Notes on a helical minibinder against a SIS domain protein

The most distinctive residue of this site is an isoleucine on a helix of the target. In the starting model, three separate parts of the binder meet on it: the opening loop, the first helix and the last helix. The target is a SIS domain-containing protein from unclassified Bdellovibrionales, and SIS domains are best known as a fold that binds phosphosugars. The binder is a minibinder of 67 residues.

Target sequence: MENIKPETLNKAFNVIETAINSGGRVLIAGNGGSASIADHASCDWSKGTMSKKYKPLPVISLASNVSLMTAIANDFGYDEIFSTQLRILGKGGDVLILISSSGNSPNVLKAAHEARSIGIKTVGLSGFAGGKLMELVDAPVHVEYSNYGVAEDAHQILLHVFSQVLAARRDK
Starting binder sequence: RRPLSLFSREFIESEPIQALIEEFADSDDDSDDWFLDFFERMRDIAEEEFGIDPDNEEFVALLNAAR

This is the structural model for those sequences.
Amino acid sequence: MENIKPETLNKAFNVIETAINSGGRVLIAGNGGSASIADHASCDWSKGTMSKKYKPLPVISLASNVSLMTAIANDFGYDEIFSTQLRILGKGGDVLILISSSGNSPNVLKAAHEARSIGIKTVGLSGFAGGKLMELVDAPVHVEYSNYGVAEDAHQILLHVFSQVLAARRDK
Amino acid sequence: RRPLSLFSREFIESEPIQALIEEFADSDDDSDDWFLDFFERMRDIAEEEFGIDPDNEEFVALLNAAR
Repeated sequence: MENIKPETLNKAFNVIETAINSGGRVLIAGNGGSASIADHASCDWSKGTMSKKYKPLPVISLASNVSLMTAIANDFGYDEIFSTQLRILGKGGDVLILISSSGNSPNVLKAAHEARSIGIKTVGLSGFAGGKLMELVDAPVHVEYSNYGVAEDAHQILLHVFSQVLAARRDK
Repeated sequence: RRPLSLFSREFIESEPIQALIEEFADSDDDSDDWFLDFFERMRDIAEEEFGIDPDNEEFVALLNAAR
């Protein structure tokens, strides 16, 4: 009999909550539309949770510092834009959320490997067939849908809900 | 009916969804079905109070991910 109880959203949520409760930060990264989602989530998780008088969540987007991203891309390669930022500012005990609809973006995969070497737990959000990302991260979240926009919309909804639930639970 | 993506922020921060969030945040429930139950109820609210299509592709994708 096959195991049909996937490590679903509960595992991803628990990995994030554990990191925050232990004093870690949340780092988020993605490309293109997923870069926009990462930036939006950093706003939703910090300022957006303040409107309910919750303590803000400690979130940083790795997709927002254009100067640093382009310097890394120019000097080390575009595949290194997130992993190099982890080496600069990441610390064991942080959690990294990686968003890649294909699950195969090289800079996302390299960030997953770098996070593991530093002691940063990883949550991966993918779409389509899931990609290599689902095999690398500590908490895989596979939104299995063969439409780029639908997968991204689901990722954005999920992160927004996570931020609200995390914020509310911290004030209990 | 309006696509969920256009409403996602307004919908999630609406009073009915915020009340749902507070209910689940206060719960001692630690079941593996926690988020599945949450998103199923969110879908019901979307249909009943906002007229959002409960078979919207994003809800389907999200509920499948919760399983």

That isoleucine is Ile157 of the target. Around it lie the greasy target residues Leu9, Phe13, Leu158, Val161, Phe162 and Val165, and near the edges come polar or charged ones such as Lys5, Asp44, Lys52, Asp153 and Arg169. The binder lays phenylalanines 35, 38 and 39 over the greasy part, while its polar side chains work mostly at the rim.

Everything said here about structure or binding is calculated by a predictive model; nothing was measured in the laboratory. Each mutant is compared with the working design, which is replaced only when a mutant is predicted to bind better.

1. The first mutant carries two edits, glutamine 18 to methionine and glutamate 58 to alanine. In the working design, Gln18 hydrogen-bonds to target Gln164, and Glu58 packs against target Val150 and Asp153, with its negative charge close to that of Asp153. Predicted binding is essentially unchanged, so the working design stays. Met18 now packs on target Lys52, Tyr54 and Gln164, and Ala58 on Val150, Asp153 and Ala154. Losing a hydrogen bond at 18 may offset the relief of like charges at 58, but the pair cannot be separated.

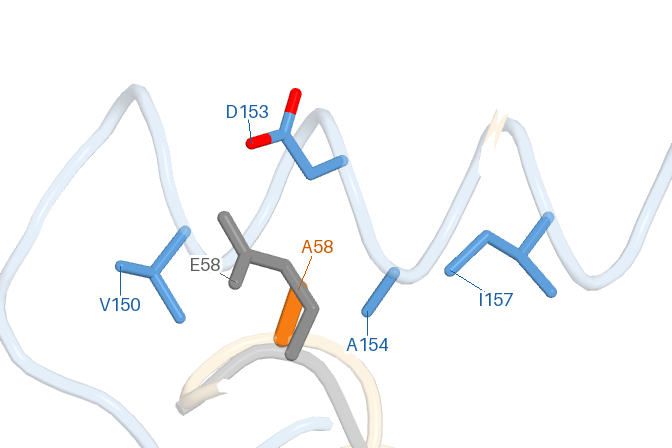
Glutamate 58 to alanine, with the old side chain in gray, the new one in orange and target residues Val150, Asp153, Ala154 and Ile157 in blue. Only one of the repeated predictions is pictured each time, with dashes for its possible hydrogen bonds; the discussion ignores those that don't recur across predictions.

2. This mutant combines isoleucine 21 to leucine, phenylalanine 35 to aspartate and phenylalanine 38 to histidine. Ile21 packs on target Gln164 and Val165, Phe35 on Leu9, Asn10, Phe13 and Phe162, and Phe38 on Val161. Computed binding goes down sharply, and the edits are dropped. The model no longer places the binder with confidence, so no new contacts can be read. A likely reason is that charged and polar groups replace two aromatic rings on a greasy surface, though no single edit can be blamed.

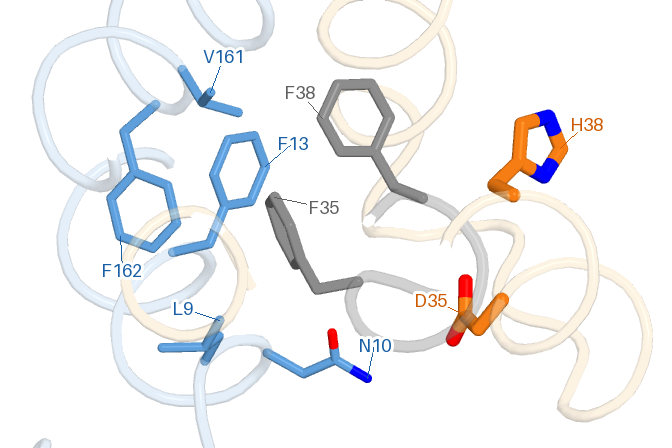
Phenylalanine 35 to aspartate and phenylalanine 38 to histidine, with the mutant laid onto the earlier pose, near target residues Leu9, Asn10, Phe13, Val161 and Phe162.

3. Here there is one edit, phenylalanine 7 to serine, in the binder's opening loop. Phe7 has no lasting contact with the target. Computed binding goes up, and Ser7 enters the working design. The new serine has no lasting contact either, and a few contacts elsewhere disappear, including that of binder Phe39 with target Val161. The contacts therefore do not explain the gain; perhaps a small polar side chain simply suits this loop better than a large greasy ring.

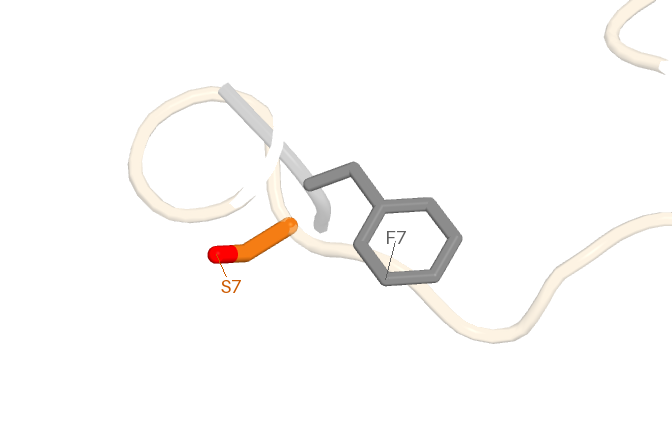
Phenylalanine 7 to serine, with no target residue close enough to be drawn.

4. Two edits near the binder's end come next: leucine 62 to histidine and arginine 67 to glutamate. Leu62 packs on target Ala154 and Ile157, while Arg67 only grazes Ile4, Lys5 and Pro6 of the target. Predicted binding is reduced, and both edits are left behind. The binder's placement is too uncertain to give new contacts. Histidine is more polar than leucine and probably a poorer partner for Ile157, but the edit at 67 may also contribute.

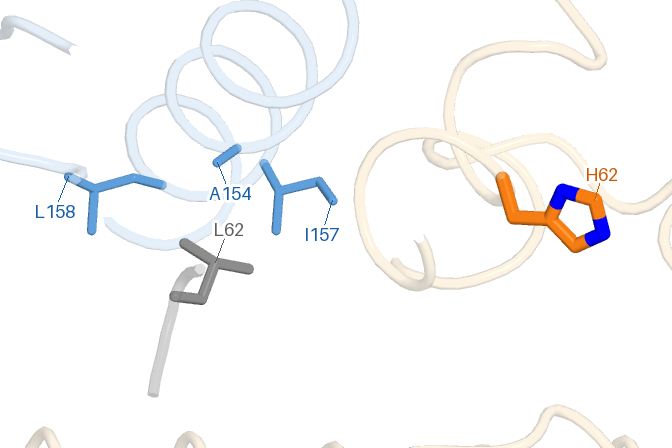
Leucine 62 to histidine, with the mutant laid onto the earlier pose, near target residues Ala154, Ile157 and Leu158.

5. The edits are aspartate 32 to glutamate and glutamate 57 to lysine. Asp32 forms a salt bridge with target Lys5, and its backbone hydrogen-bonds to target Asn10. Glu57 hydrogen-bonds to target Tyr145 and packs on Tyr145 and Val150. The mutant comes out with reduced predicted binding, and the working design is kept. Glu32 holds the backbone bond but not the salt bridge, and Lys57 keeps only Val150. The loss of the salt bridge and of the Tyr145 contacts is the likely cause, in proportions that remain unknown.

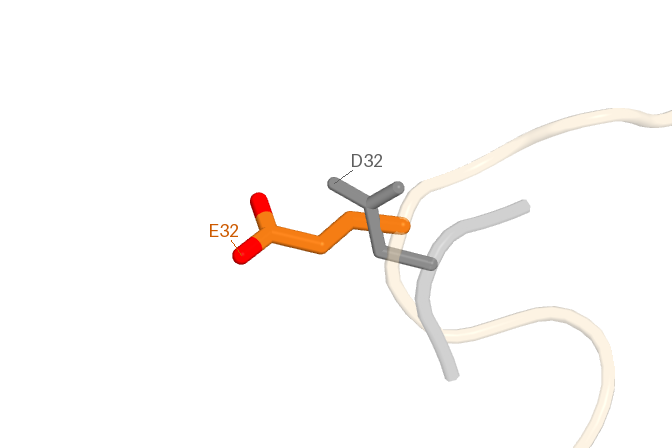
Aspartate 32 to glutamate, with the old binder laid onto the new pose and no target residue close enough to be drawn.

6. Three edits arrive together: leucine 6 to proline, isoleucine 12 to leucine and glutamate 58 to valine. Leu6 has no lasting target contact, Ile12 packs on target Ile157 and His160, and Glu58 sits against Asp153 and Ile157 with its charge close to that of Asp153. Predicted binding is improved, and all three edits are carried forward. Pro6 grazes Ile157, Leu12 keeps both of its partners, and Val58 packs on Val150, Asp153 and Ala154. Binder Ser7 now packs on Asp153 and Ile157, although Arg9 loses its salt bridge with target Asp44. Removing a negative charge from beside Asp153 probably helps, but no mutant isolates it.

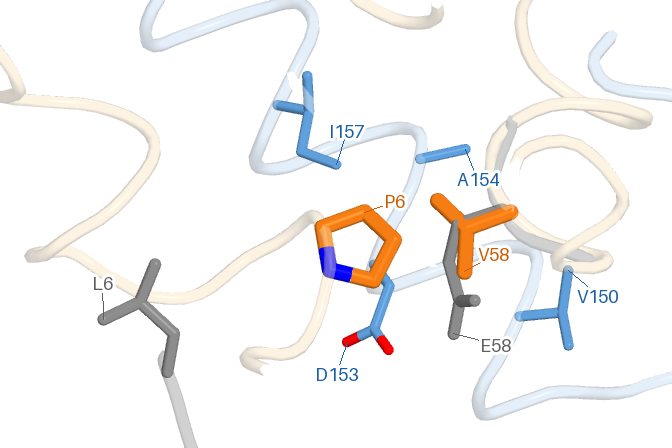
Leucine 6 to proline and glutamate 58 to valine, near target residues Val150, Asp153, Ala154 and Ile157.

7. Two alanines are replaced: alanine 25 to glutamine and alanine 61 to lysine. Ala25 packs on target Ala168 and makes a backbone hydrogen bond to Lys172, and Ala61 packs on target Tyr145. There is a large fall in computed binding, and neither edit is kept. With no trustworthy placement of the binder, the new contacts are unknown. Both new side chains are much bigger than alanine, so crowding is a reasonable guess.

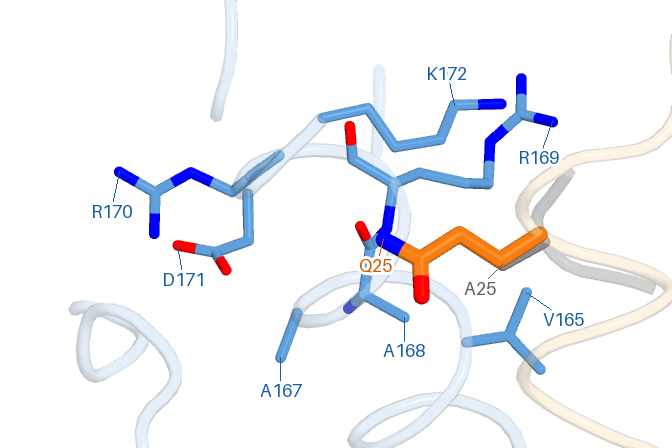
Alanine 25 to glutamine, with the mutant laid onto the earlier pose, near target residues including Val165, Ala168, Arg169 and Lys172.

8. A single edit, serine 7 to phenylalanine, puts the original residue back into the changed working design. Ser7 packs on target Asp153 and Ile157. Computed binding goes down, so the serine remains. Phe7 still packs on Ile157 but loses Asp153, while binder Arg2 gains a salt bridge with Asp153. As in the third mutant, the small polar residue is preferred, possibly because the ring is too bulky for this edge.

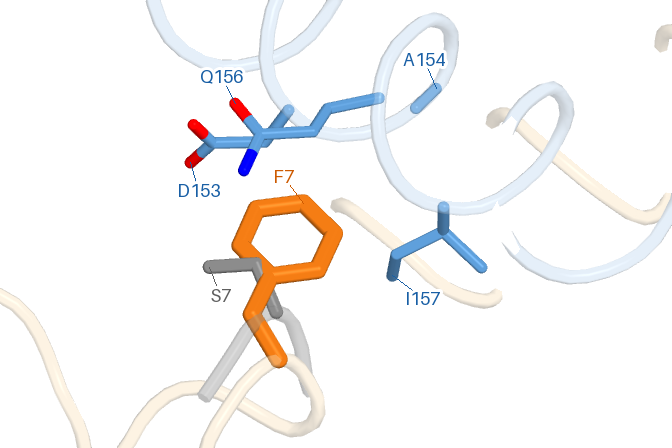
Serine 7 to phenylalanine, near target residues Asp153, Ala154, Gln156 and Ile157.

9. The edits are serine 7 to threonine and isoleucine 21 to asparagine. Ser7 packs on target Asp153 and Ile157, and Ile21 on Gln164 and Val165. The model sees about the same binding as before, and the working design stands. Thr7 keeps both contacts; Asn21 keeps Gln164 but loses Val165. Arg9 and Glu13 of the binder gain salt bridges with target Asp44 and Lys52, while Gln18 loses its hydrogen bonds to Lys52 and Tyr54. These changes may roughly cancel.

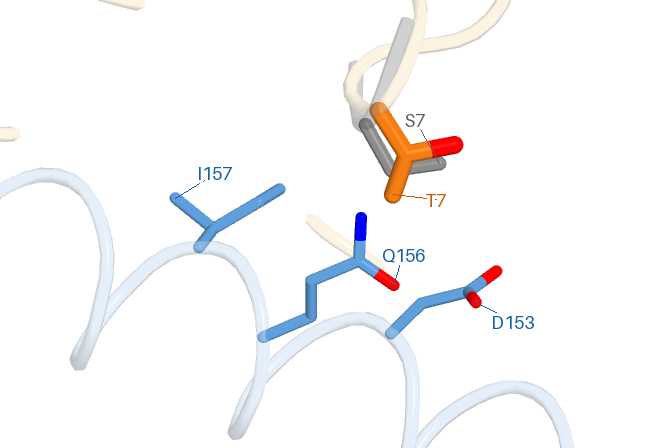
Serine 7 to threonine, near target residues Asp153, Gln156 and Ile157.

10. Methionine 42 to valine is paired with alanine 61 to lysine. Met42 packs on target Ile157, and Ala61 on target Tyr145. Predicted binding is greatly reduced, and the edits are discarded. Val42 has no lasting contact with the target. Lys61 packs on Val143, Glu144 and Tyr145 and hydrogen-bonds to the backbone of Glu144, so extra contacts do not rescue this mutant. Valine is shorter than methionine, which probably accounts for the lost contact with Ile157; how much each edit costs is unresolved.

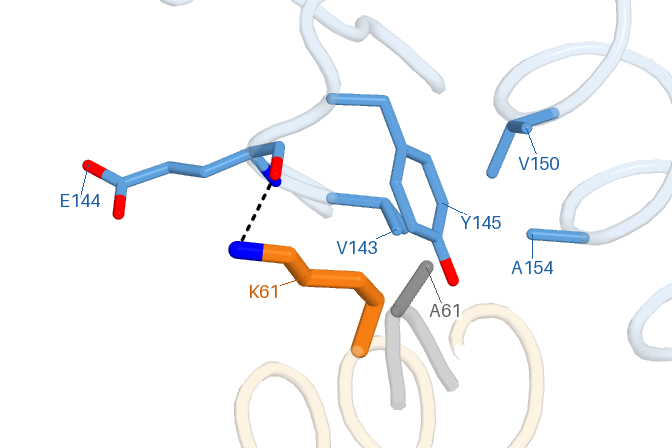
Alanine 61 to lysine, near target residues Val143, Glu144, Tyr145, Val150 and Ala154.

11. Both edits lie on the last helix: glutamate 57 to proline and alanine 65 to valine. Glu57 hydrogen-bonds to target Tyr145 and packs on Tyr145 and Val150. Ala65 packs on target Val143, and its backbone hydrogen-bonds to Thr8. The computed result is better binding, and both edits join the working design. Pro57 gives up the hydrogen bond but keeps both packing partners, and Val65 packs on Leu9. More greasy surface at 65 is a plausible source of the gain, though the edits were not tested apart.

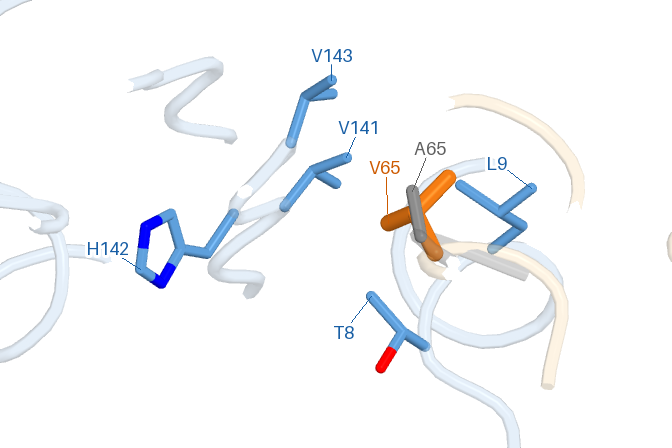
Alanine 65 to valine, near target residues Thr8, Leu9, Val141, His142 and Val143.

12. This mutant has phenylalanine 39 to leucine and leucine 62 to phenylalanine. Phe39 packs on target Leu158 and Val161, and Leu62 on Ala154, Ile157 and Leu158. Computed binding drops by a large margin, and the working design is unchanged. The whole binder shifts: Leu39 now packs on Leu9, Phe62 on Ile157, Leu158 and Val161, and Ser7 loses its contacts with Asp153 and Ile157. Greasy contacts survive, so the loss may come from a poor fit of the altered sizes.

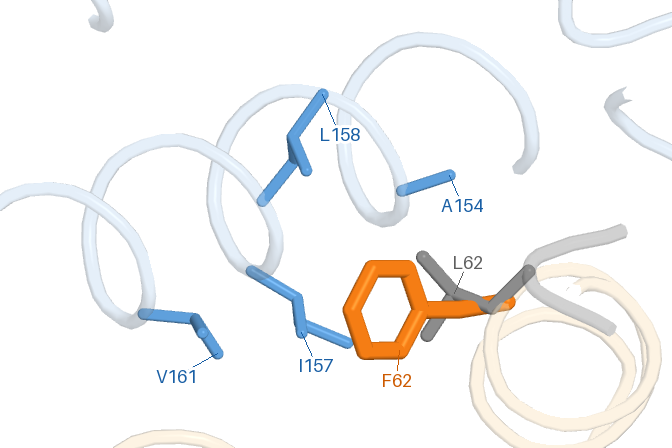
Leucine 62 to phenylalanine, near target residues Ala154, Ile157, Leu158 and Val161.

13. The only edit is aspartate 33 to alanine, on the third helix. Asp33 has no lasting contact with the target. Predicted binding is reduced, and the aspartate is retained. Ala33 also makes no lasting contact, and the one new feature is binder Asp32 packing on target Pro6. The contacts leave this result unexplained.

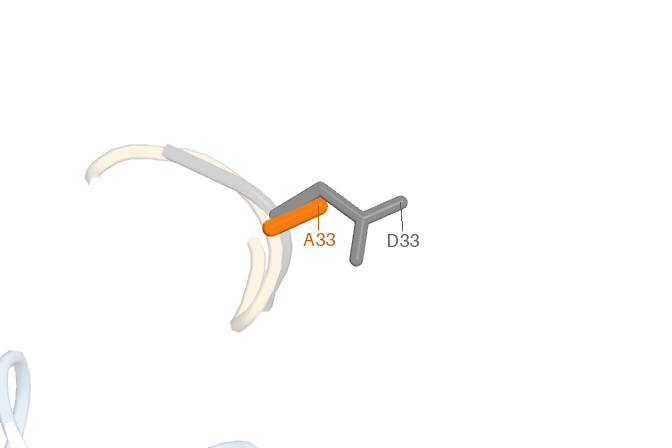
Aspartate 33 to alanine, with no target residue close enough to be drawn.

14. Leucine 4 to proline comes with isoleucine 21 to valine. In the current working design Leu4 has no lasting target contact, and Ile21 packs on target Gln164 and Val165. Computed binding goes down, and neither edit is adopted. Pro4 still touches nothing steadily, and Val21 keeps both partners. Binder Asp32 gains a backbone hydrogen bond to Asn10, while Gln18 loses its bond to Lys52. These small changes do not clearly account for the drop.

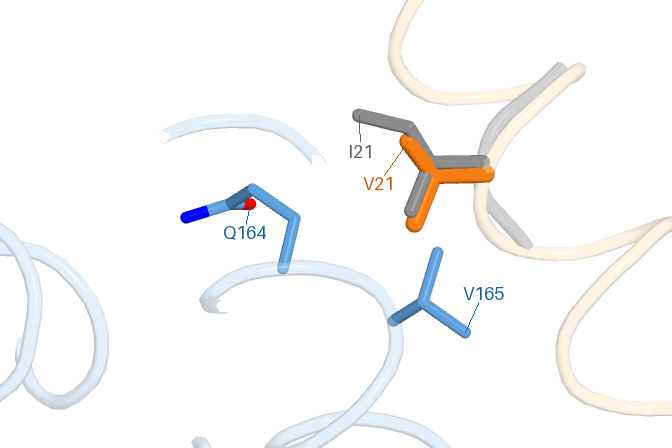
Isoleucine 21 to valine, near target residues Gln164 and Val165.

15. One edit is made, leucine 62 to tryptophan. Leu62 packs on target Ala154, Ile157 and Leu158. The model predicts far weaker binding, and leucine stays. Trp62 touches the same three residues, but binder Phe39 loses Val161, Gln18 loses its hydrogen bond to Tyr54, and Ser31 loses its backbone bond to Asn10. Tryptophan is much larger than leucine, so it probably disturbs its surroundings even though its own contacts remain.

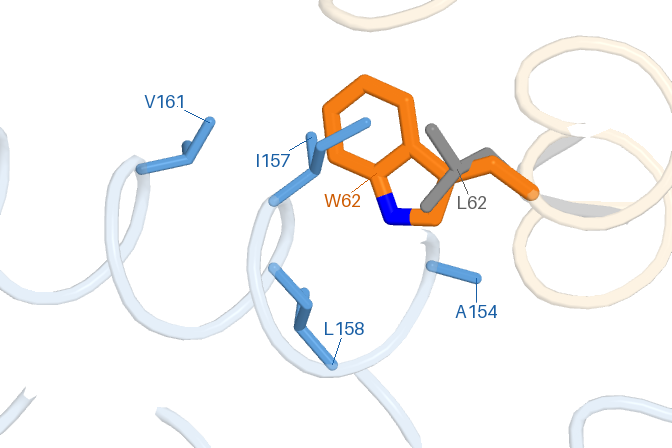
Leucine 62 to tryptophan, near target residues Ala154, Ile157, Leu158 and Val161.

16. The loop between the second and third helices receives serine 27 to glutamate and aspartate 30 to isoleucine. Ser27 only brushes target Arg169, and Asp30 has no lasting contact. Computed binding goes up, and both edits are carried forward. The backbone of Glu27 hydrogen-bonds to Arg169. Ile30 packs on Phe13 and Arg169, and its backbone hydrogen-bonds to Asn10. Binder Asp32 also gains bonds to target Glu7 and Thr8. Greasy isoleucine against Phe13 is a likely contributor, but its share is not isolated.

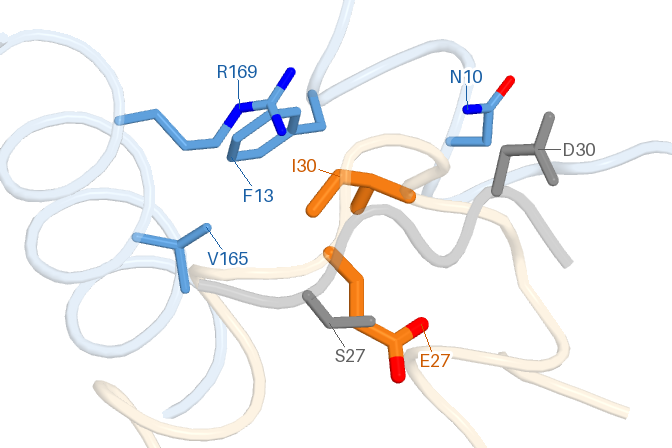
Serine 27 to glutamate and aspartate 30 to isoleucine, with the old binder laid onto the new pose, near target residues Asn10, Phe13, Val165 and Arg169.

17. Isoleucine 21 to valine returns, now with isoleucine 45 to valine. Ile21 packs on target Gln164 in this working design, and Ile45 has no lasting target contact. Predicted binding is reduced, and both isoleucines stay. Val21 packs on Gln164 and also Val165, Val45 touches nothing steadily, and binder Ala25 gains a backbone hydrogen bond to Lys172. The interface contacts look no poorer, so they do not explain the result.

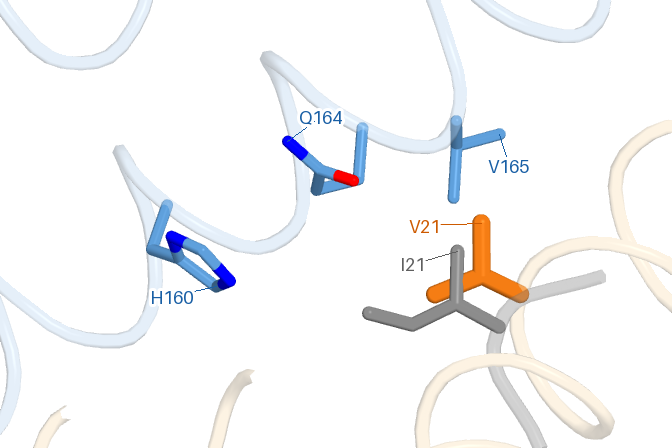
Isoleucine 21 to valine, near target residues His160, Gln164 and Val165.

18. Isoleucine 21 to valine appears once more, this time with phenylalanine 24 to leucine. Ile21 packs on target Gln164, while Phe24 has no lasting contact. Predicted binding is improved, and both edits enter the working design. Val21 packs on Gln164 and Val165, and Leu24 packs on Val165 as well. Binder Gln18 gains a hydrogen bond to Gln164, and Ala25 packs on Ala168. The new contact of Leu24 with Val165 may matter, since valine 21 did not help with its earlier partners, but leucine 24 was never tried alone.

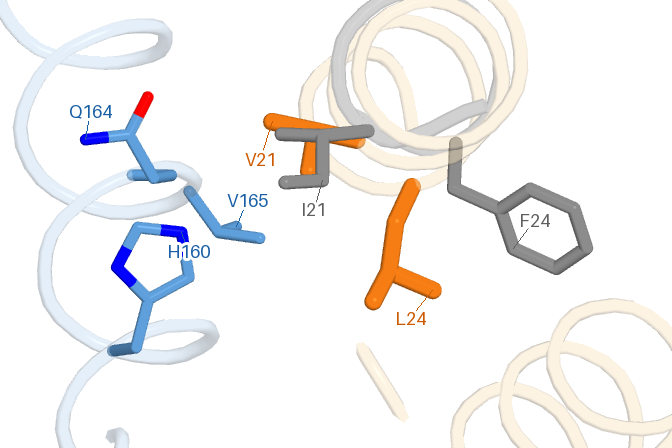
Isoleucine 21 to valine and phenylalanine 24 to leucine, near target residues His160, Gln164 and Val165.

This last mutant is the best design overall, and its predicted binding is far better than that of the starting design.

Final binder sequence: RRPLSPSSREFLESEPIQALVEELADEDDISDDWFLDFFERMRDIAEEEFGIDPDNPVFVALLNVAR

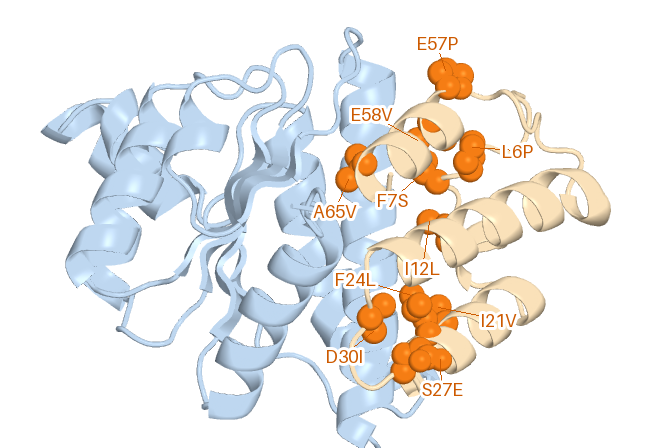
The whole final complex, with the target in pale blue, the binder in pale orange and the side chains that differ from the start as orange spheres.

What does this target want from a binder? The predictions favor a greasy core whose side chains are the right size, not simply the largest. Leu12, Met42 and Leu62 all meet target Ile157. At 62, tryptophan alone is far worse, and histidine and phenylalanine also lose, each alongside another edit. Phenylalanines 35, 38 and 39 cover Leu9, Phe13, Leu158, Val161 and Phe162; the mutants that replace them do badly, though always in combination.

Around this core, modest greasy residues look favorable: valine at 58 and 65, proline at 57, isoleucine at 30, and leucine at 24 beside Val165. All of these came with partners, so their separate worth is uncertain. Position 21 is less clear, because valine there appears in both weaker and stronger mutants. Alanines 25 and 61 are best kept small, since the mutants that enlarge them fall far, again never through one edit alone.

At the rim, charge and polarity matter. In the final model Asp32 hydrogen-bonds to the backbone of Thr8, Leu9 and Asn10, and Asp33 forms a salt bridge with Lys5; alanine at 33 is worse on its own. Gln18 and Glu22 bond to Gln164 and Tyr54. Serine at 7 is favored over phenylalanine in both direct comparisons.

The things to avoid are charged or polar groups over the greasy patch, oversized side chains at 25, 61 and 62, and probably a negative charge beside Asp153. A longer contact list is not a reliable guide: some mutants keep or gain contacts and are still predicted to bind less well.